Mutations in a minibinder against an NYN domain-containing protein

The target was an NYN domain-containing protein from unclassified Elusimicrobiota.

Target sequence: MKRFSTKPTVYLIDGSNFSLRFWERASGESADELERAFLGWLGELARTATLRPSCFRVVFDGPYRKPFATGSAITVYYSDNEPADEMLVERGYFMEREGIRAIIVTSDNGLRDRASAEGVKTMTCETFRALADAELRKESR

Starting binder sequence: LAALMARYPEEERQSVFDVGFQAFRVIKRWRAAGRPFESPEDLLDDVLESVEGFGVPVPDDPAERDRLVVEAAAAVLQ

Here is the predicted structure of the unmutated complex.
Amino acid sequence: MKRFSTKPTVYLIDGSNFSLRFWERASGESADELERAFLGWLGELARTATLRPSCFRVVFDGPYRKPFATGSAITVYYSDNEPADEMLVERGYFMEREGIRAIIVTSDNGLRDRASAEGVKTMTCETFRALADAELRKESR
Amino acid sequence: LAALMARYPEEERQSVFDVGFQAFRVIKRWRAAGRPFESPEDLLDDVLESVEGFGVPVPDDPAERDRLVVEAAAAVLQ
């Protein structure tokens, strides 16, 4: 996959998996600060011409906690006592069932295998990041 | 589910969709457990618990909230 689709797409993002892989913690940086930075970066991506028709649904592990304010393109969910990967697959399946194009963003191979078995498309965090960086560079010109 | 969402303002449609998702999950659990139900109303309490547990925004009015949940469950069952 060399570029994002121009079709309206829901990106189901494994937030804990993604943020840990791409935001190295600086001394004194809290989990809340990393989450805010990640969500802010997604907000910039959501405003690009290519991704404006799309939206992002981010699942973090753990109990419900009040998320930072986000734009309408980004929704944050918490998996609570359930595995986040099970929720991601279920959401992807439900969206495809309802005729909504969905892609699960995760680098967990087990999750990608389970999603594929249910007919749900996946993308690695590395691929998503590279495509996003390219889009953001385009918009900054 | 699209028809139900269309009855709500655009800014509320994602919440309606998410109620539908929670209803879908509850229906799956009941079917896996072999637990029978005759109508969407039978699922109301379980779907409400799921909606509240995941922080899905719903109408403040309990009657409107319950109606939304039942209608979402009905839409998913179709």
């Amino acid at each position: 996959m060399k570029r994002f689709s121009t079709k309206p797409t829901v990106y189901l993002i494994d937030g804990s998996n993604f943020s840990l892989r791409f935001w190295e913690r600086a001394s004194g940086e809290s989990a809340d600060e990393l989450e805010r930075a990640f969500l802010g970066w997604l907000g910039e991506l959501a405003r690009t011409a290519t991704l404006r028709p799309s939206c992002f649904r981010v699942v973090f592990d753990g109990p419900y906690r009040k998320p930072f304010a986000t734009g309408s393109a980004i929704t944050v969910y918490y998996s609570d006592n359930e595995p986040a990967d099970e929720m991601l697959v279920e959401r992807g399946y439900f969206m495809e069932r309802e005729g909504i194009r969905a892609i699960i963003v995760t680098s967990d191979n087990g999750l990608r295998d389970r999603a594929s078995a249910e007919g749900v498309k996946t993308m690695t965090c590395e691929t998503f990041r590279a495509l996003a960086d390219a889009e953001l560079r385009k918009e900054s010109r | 589910l699209a028809a139900l969402m269309a009855r709500y303002p655009e800014e509320e449609r994602q919440s309606v969709f998410d109620v539908g998702f929670q209803a879908f999950r509850v229906i799956k659990r009941w079917r896996a457990a072999g637990r029978p139900f005759e109508s969407p109303e039978d699922l109301l309490d379980d779907v409400l618990e799921s909606v509240e547990g995941f922080g899905v925004p719903v109408p403040d009015d309990p009657a409107e909230r319950d109606r939304l949940v039942v209608e979402a469950a009905a839409a998913v069952l179709q």

All structures and outcomes were computed predictions, not laboratory measurements.

1. Q14Y weakened predicted binding relative to the template, meaning the best design so far, here the starting sequence. In binder helix 2, Gln14 had lain against target Arg57 and Thr75 and hydrogen-bonded to Thr75. Tyrosine kept Arg57 and reached target Cys55 but gave up Thr75, suggesting that the large ring fitted this site poorly. The mutation was dropped.

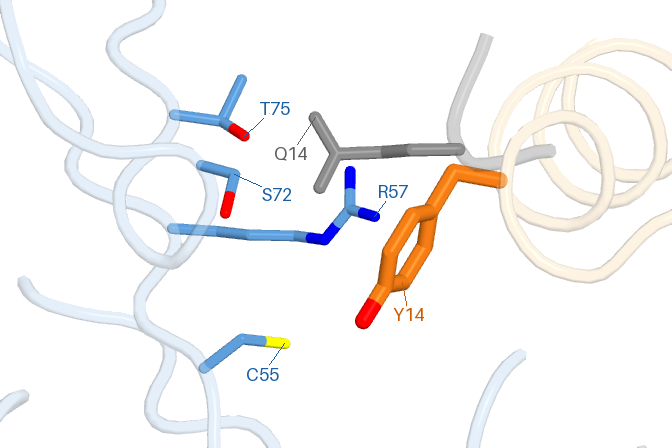
Q14Y, with the old side chain in gray, the new one in orange, and target Cys55, Arg57, Ser72 and Thr75 in blue. Throughout, dashed lines are the polar contacts of just the one model drawn; the discussion ignores those that don't recur across predictions.

2. F17Q, D18L and G20I together appeared strongly unfavorable to predicted binding and were discarded. In the template's helix 2, Phe17 packed against target Phe94, Met95, Glu98 and Ile100, while Gly20 grazed Phe94. Binder Asp18 formed salt bridges with target Arg57 and Arg91 and a hydrogen bond to Tyr77. The candidate could not be placed reliably on the target. Lost aromatic packing, lost charge pairing and crowding at position 20 were all plausible causes.

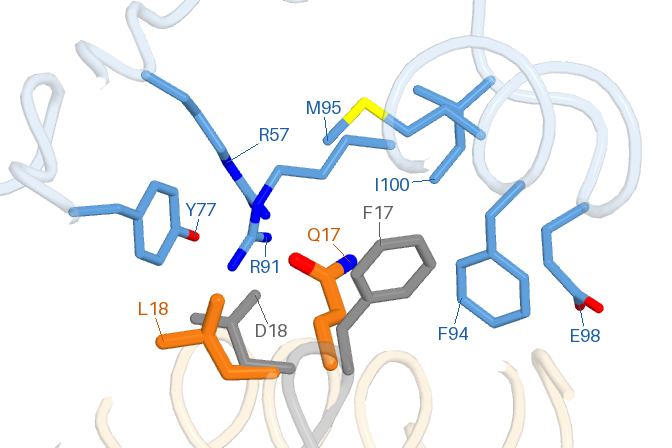
F17Q and D18L laid onto the template's pose, with target Arg57, Tyr77, Arg91, Phe94, Met95, Glu98 and Ile100.

3. The F21Y candidate's affinity was estimated to be lower than the template's, so Phe21 stayed. This helix 2 ring rested against target Glu90, Arg91 and Phe94. Tyrosine preserved that packing and added a hydrogen bond to Glu90, but binder Gln14 no longer packed against target Thr75. The new bond may not have repaid the cost of removing the hydroxyl from water.

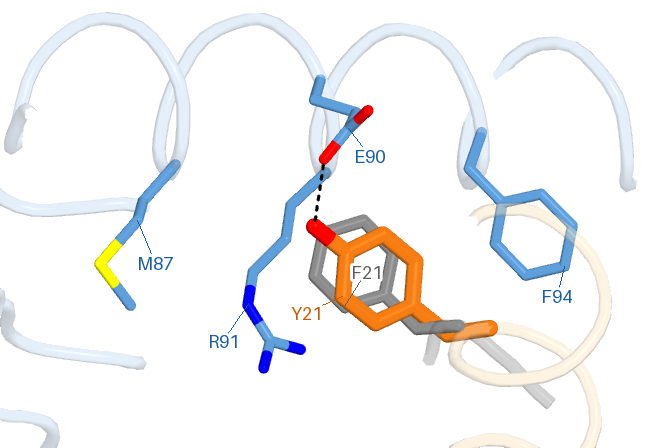
F21Y beside target Met87, Glu90, Arg91 and Phe94.

4. Q22Y was a predicted gain for binding, and the candidate became the template. Gln22 in binder helix 2 had only brushed target Arg91, whereas tyrosine hydrogen-bonded to it, probably helped by its longer, more rigid side chain. New packing also appeared between binder Phe24 and target Arg97, and between binder Arg25 and target Glu90.

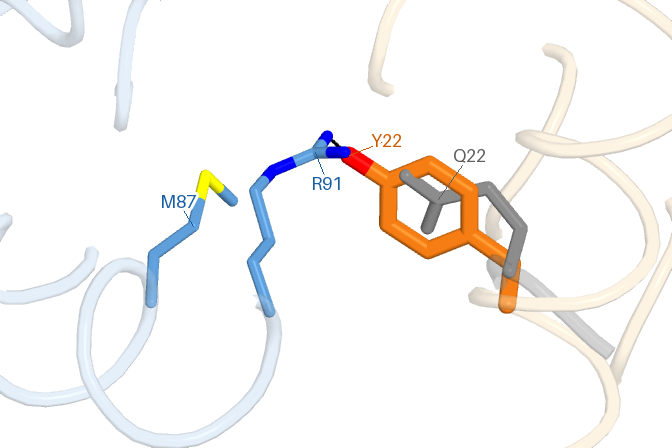
Q22Y beside target Met87 and Arg91.

5. Of the template and the L1Y candidate, the better predicted binder was by far the template, which was retained. Leu1, at the binder's N-terminus, had contacted target Phe94 and Glu98. Tyrosine stayed against Glu98 and made a backbone hydrogen bond with it but left Phe94, while binder Gln14 lost its packing against target Arg57. Leucine's nonpolar contact seemed worth more than the added bond.

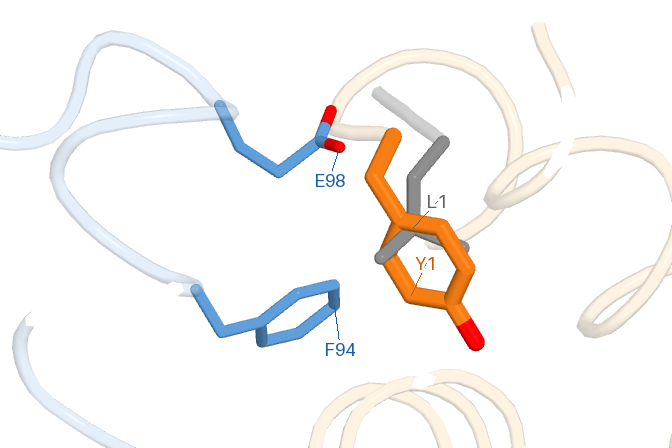
L1Y with target Phe94 and Glu98.

6. After F21Y was retried in the template carrying Tyr22, computed affinity was again lower, and the mutation was rejected. Tyrosine once more kept the ring's packing and hydrogen-bonded to target Glu90. This time packing was lost between binder Asp18 and target Tyr77, and between binder Phe54 and target Met87. Accommodating the hydroxyl apparently disturbed other parts of the interface in both backgrounds.

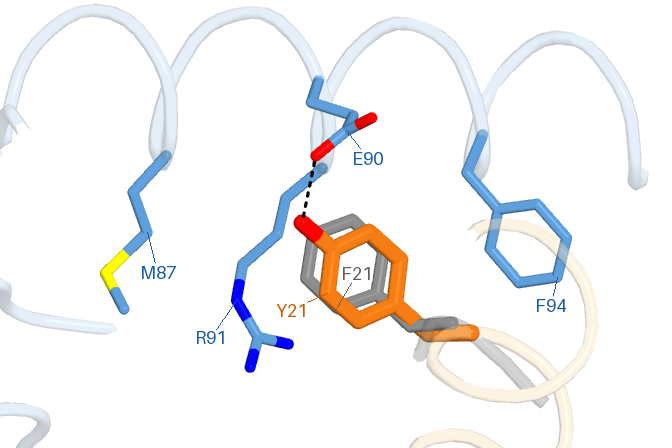
F21Y among target Met87, Glu90, Arg91 and Phe94.

7. Q14E left predicted binding essentially unchanged and was not adopted. Like glutamine, binder Glu14 lay against target Arg57 and Thr75 and hydrogen-bonded to Thr75. It also formed a salt bridge with Arg57, which perhaps added little because that arginine was already paired with binder Asp18.

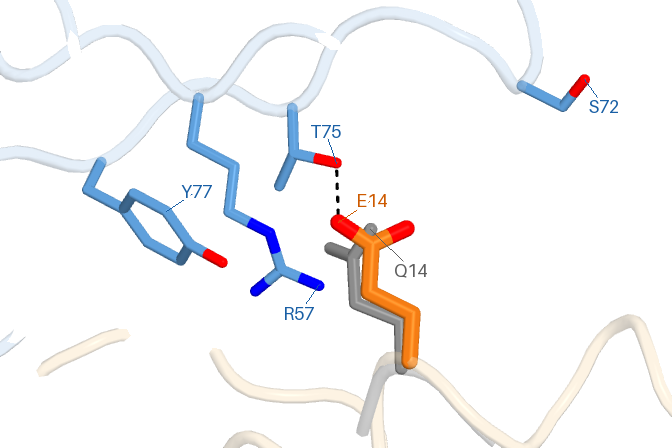
Q14E with target Arg57, Ser72, Thr75 and Tyr77.

8. V70I seemed inconsequential for modelled binding, and the template kept valine. Neither side chain at this position in binder helix 4 made a persistent contact with the target, so the extra methyl group had no evident way to contribute.

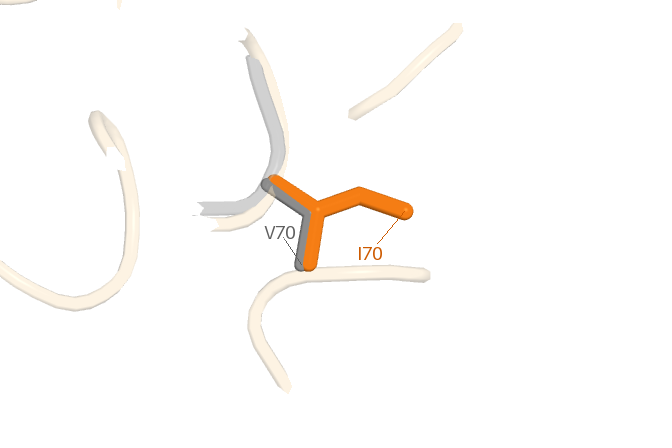
V70I, with no target residue near enough to be drawn.

9. The affinity of the candidate carrying Y22Q, P36G and E64A was estimated to be below the template's, and it was set aside. Reverting binder Tyr22 removed the hydrogen bond to target Arg91, and binder Arg25 stopped packing against target Glu90. Binder positions 36, in a loop, and 64, in helix 4, had no stable target contact before or after. The reversion was the likeliest cause, although the other mutations could have affected the fold.

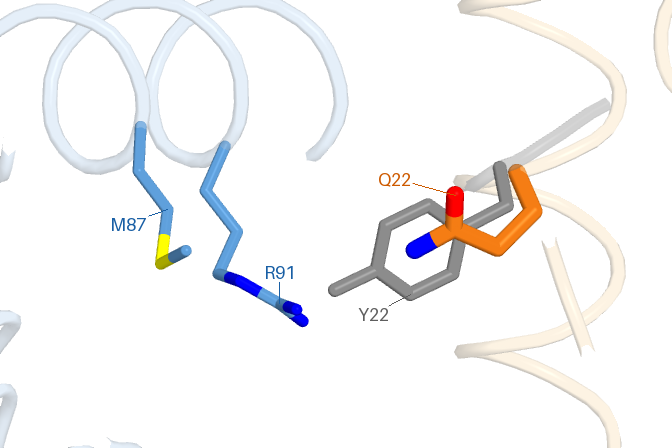
Y22Q beside target Met87 and Arg91.

10. G53R was a computed gain for binding and entered the template. Gly53 in binder helix 3 had made no lasting contact. Arginine reached a target loop, packing against Asp80 and Glu82, forming salt bridges with both and hydrogen-bonding to Asn81. A long, positively charged side chain appeared well matched to this acidic patch.

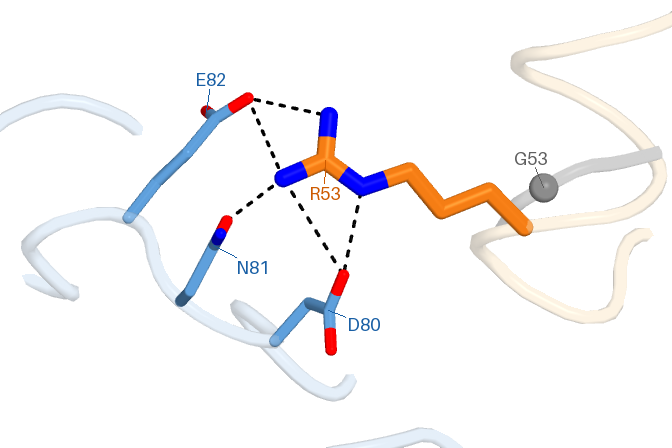
G53R with target Asp80, Asn81 and Glu82.

11. Between the template and the F24Q candidate, the predictions favored the template, and Phe24 remained. Its ring, in binder helix 2, had covered target Tyr93, Phe94 and Arg97, whereas glutamine reached only Phe94. Binder Arg25 also lost packing against target Glu90, and binder Arg29 lost a salt bridge with target Glu82. A polar amide was probably a poor substitute on this largely aromatic surface.

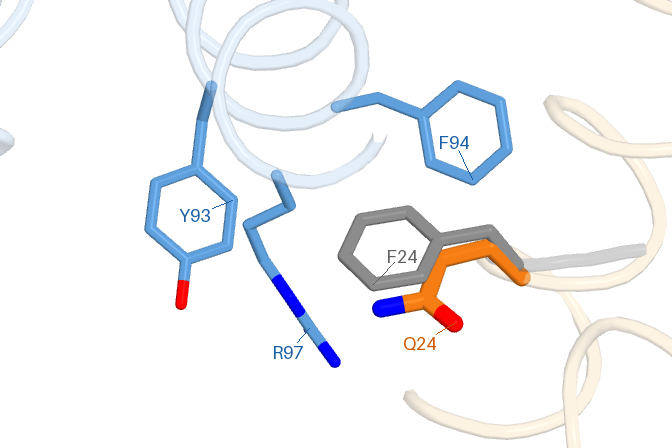
F24Q beside target Tyr93, Phe94 and Arg97.

12. After F21W, predicted affinity was much lower, and the template stood. Tryptophan still contacted target Glu90, Arg91 and Phe94, but nearby binder residues suffered. Tyr22 lost its hydrogen bond to target Arg91, Arg25 its packing against target Glu90, and Arg29 its salt bridge with target Glu82. The indole was probably too bulky to fit without displacing its neighbors.

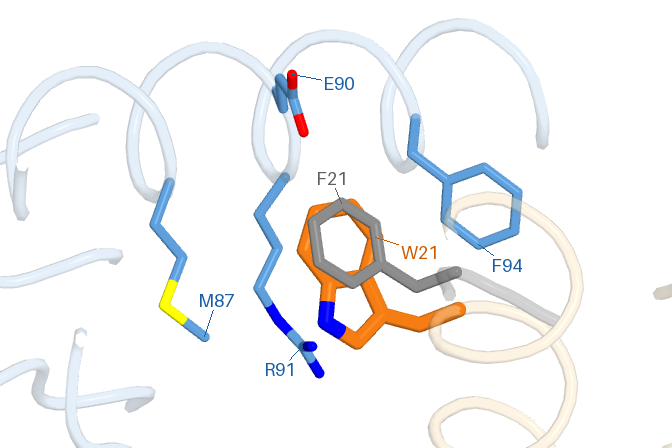
F21W among target Met87, Glu90, Arg91 and Phe94.

13. Y22Q, E52D and F54Q jointly weakened predicted binding and were not kept. Binder position 22 again lost its hydrogen bond to target Arg91. In helix 3, position 54 exchanged packing against target Ser79 and Met87 for a hydrogen bond to the backbone of target Tyr78, while position 52 remained without a stable contact. Binder Phe24, Arg25 and Arg53 lost packing against target Arg97, Glu90 and Asp80, respectively. The mutations' separate effects could not be resolved.

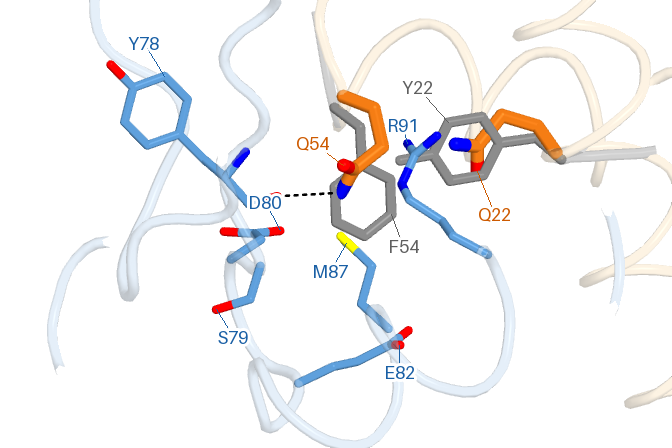
F54Q and Y22Q with target Tyr78, Ser79, Asp80, Glu82, Met87 and Arg91.

14. R13Q, Q14I and G55Y together appeared favorable to predicted binding, and all were carried forward. In a binder loop, Tyr55 packed against target Tyr64, which glycine had scarcely reached. In helix 2, Ile14 gave up glutamine's hydrogen bonds to target Arg57 and Thr75 and only skimmed those residues and Tyr77. Position 13 had no stable contact in either form. Binder Arg29 lost its salt bridge with target Glu82, and binder Arg53 its packing against target Asp80. The new aromatic contact may have outweighed these losses, but no candidate isolated it.

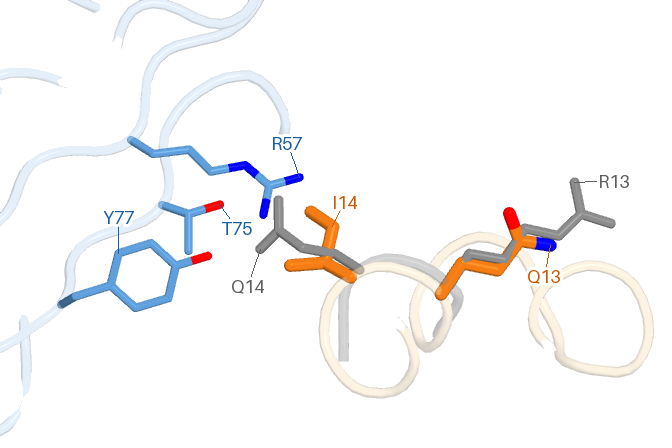
Q14I and R13Q with target Arg57, Thr75 and Tyr77.

15. With F21Y, R53A and V76I, affinity was estimated to be far below the template's, and the candidate was discarded. Binder Ala53 lost arginine's salt bridges and hydrogen bond to the acidic target loop. In helix 4, Ile76 kept contact with target Phe94 but lost valine's backbone hydrogen bond with target Arg97. Binder Tyr21 retained its packing and hydrogen-bonded to target Glu82. Elsewhere in the binder, Arg25 lost its salt bridge with target Glu90, Phe54 moved from target Ser79 and Met87 to Asn81 and Glu82, and Phe17 reached target Arg57. Lost charge pairing plausibly compounded the penalty already seen for F21Y.

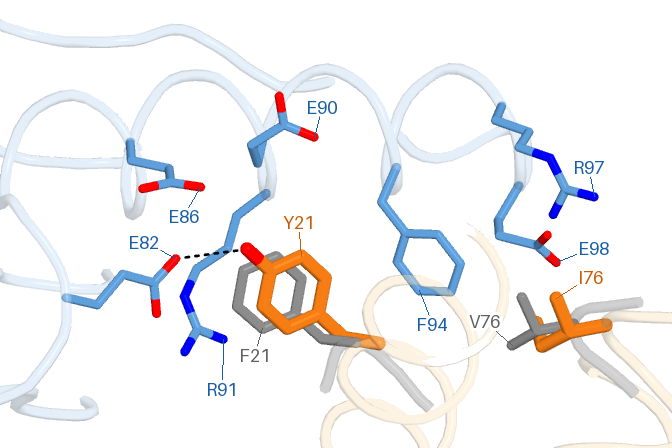
F21Y and V76I with target Glu82, Glu90, Arg91, Phe94 and Arg97 among the residues drawn.

16. E38R made no appreciable difference to computed binding and was not retained. Neither glutamate nor arginine at this binder loop position engaged the target consistently. Added positive charge therefore seemed useful where it met acidic partners, as at position 53, rather than as a general property.

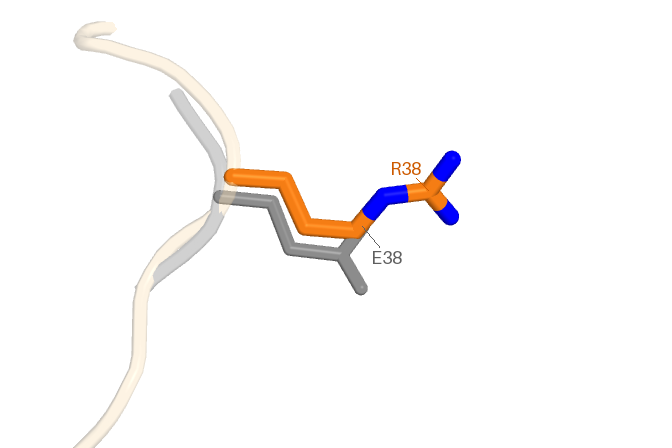
E38R, with no target residue close enough to be shown.

17. Of the template and the candidate with F17L, G20A and F54H, the template was the better predicted binder and was kept. Binder Leu17 held target Phe94 and Ile100 but lost Met95 and Glu98. Binder Ala20, like glycine, only grazed Phe94, and His54 left target Ser79 and Met87 for a faint contact with Glu82. Although binder Ile14 gained packing against target Thr75, binder Arg53 lost its Asp80 salt bridge, Asn81 hydrogen bond and Glu82 packing. Replacing either phenylalanine could have contributed.

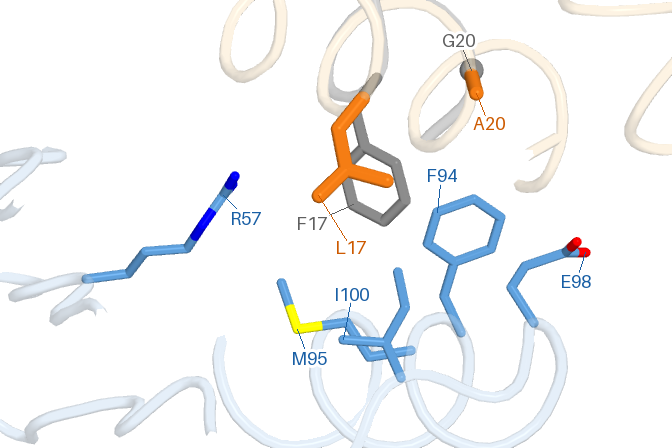
F17L and G20A with target Arg57, Phe94, Met95, Glu98 and Ile100.

18. After F24Q was repeated in the newer template, modelled affinity was again lower, and the mutation was dropped. Glutamine once more kept target Phe94 but lost Tyr93 and Arg97, and here binder Lys28 lost its salt bridge with target Glu90. Because the secondary losses differed between the F24Q candidates, the missing ring contacts were the likelier shared cause.

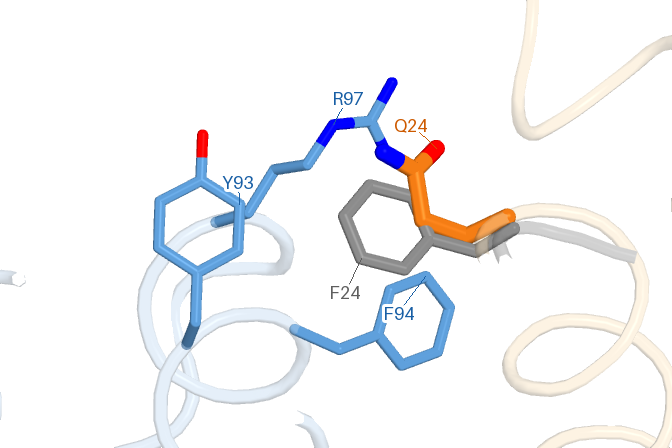
F24Q with target Tyr93, Phe94 and Arg97.

19. F21L greatly weakened predicted binding and was rejected. Leucine still met target Glu90, Arg91 and Phe94, but binder Lys28 and Arg53 lost salt bridges with target Glu90 and Asp80, respectively, and binder Phe17 traded target Glu98 for Arg57. Binder Ile14 gained packing against target Thr75, and Arg53 a backbone hydrogen bond with target Asn81, without making up the difference. The smaller, branched side chain may have seated the helix differently from a flat ring.

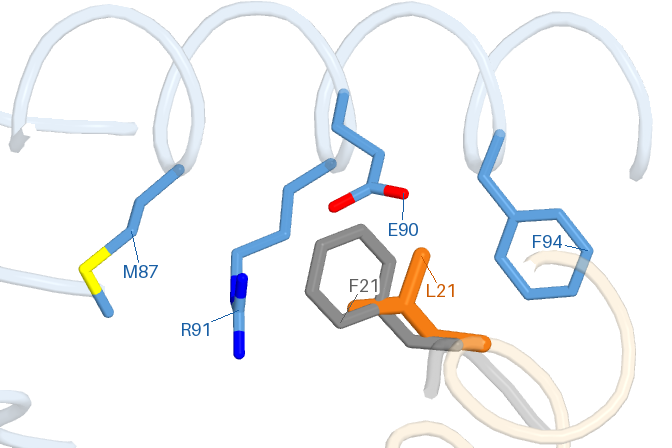
F21L among target Met87, Glu90, Arg91 and Phe94.

The best design overall was candidate 14, which carried R13Q, Q14I, Q22Y, G53R and G55Y. It was predicted to bind far better than the starting design, and its interface was modelled with confidence.

Final binder sequence: LAALMARYPEEEQISVFDVGFYAFRVIKRWRAAGRPFESPEDLLDDVLESVERFYVPVPDDPAERDRLVVEAAAAVLQ

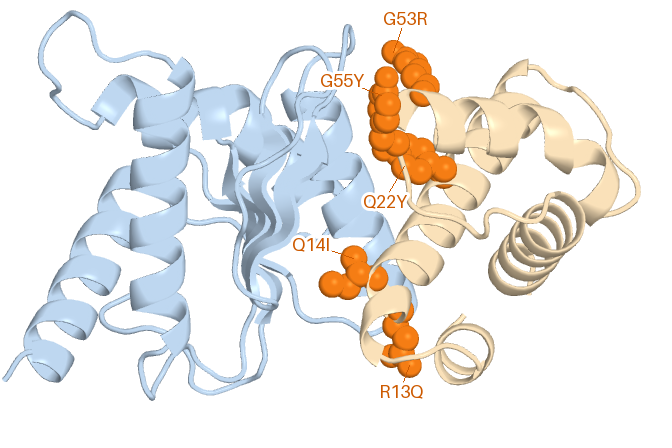
The final complex, with the target in pale blue, the binder in pale orange and side chains that differ from the start as orange spheres.

The predictions favored a nonpolar binder face around target Phe94, formed by Phe17, Phe21 and Phe24 and supported by Leu1 and Val76. Position 21 was especially selective, preferring phenylalanine to tyrosine and, by a wide margin, to tryptophan or leucine. Around this core, the favored design had complementary polar groups: acidic Asp18 for target Arg57 and Arg91, a Tyr22 hydrogen bond for target Arg91, basic Arg25 and Lys28 for target Glu90, and Arg53 for the target loop from Asp80 to Glu82. Aromatic Phe54 and Tyr55 extended the binder's packing to target Met87 and Tyr64. Support for positions 17, 18, 54, 55 and 76 came only from contacts and combined mutations, and for 25 and 28 from contacts alone.

The predictions argued against glutamine at binder position 24, tyrosine at positions 1 and 14, and new hydrogen bonds obtained at the expense of existing packing. Single mutations away from the interface, at positions 38 and 70, offered no expected benefit.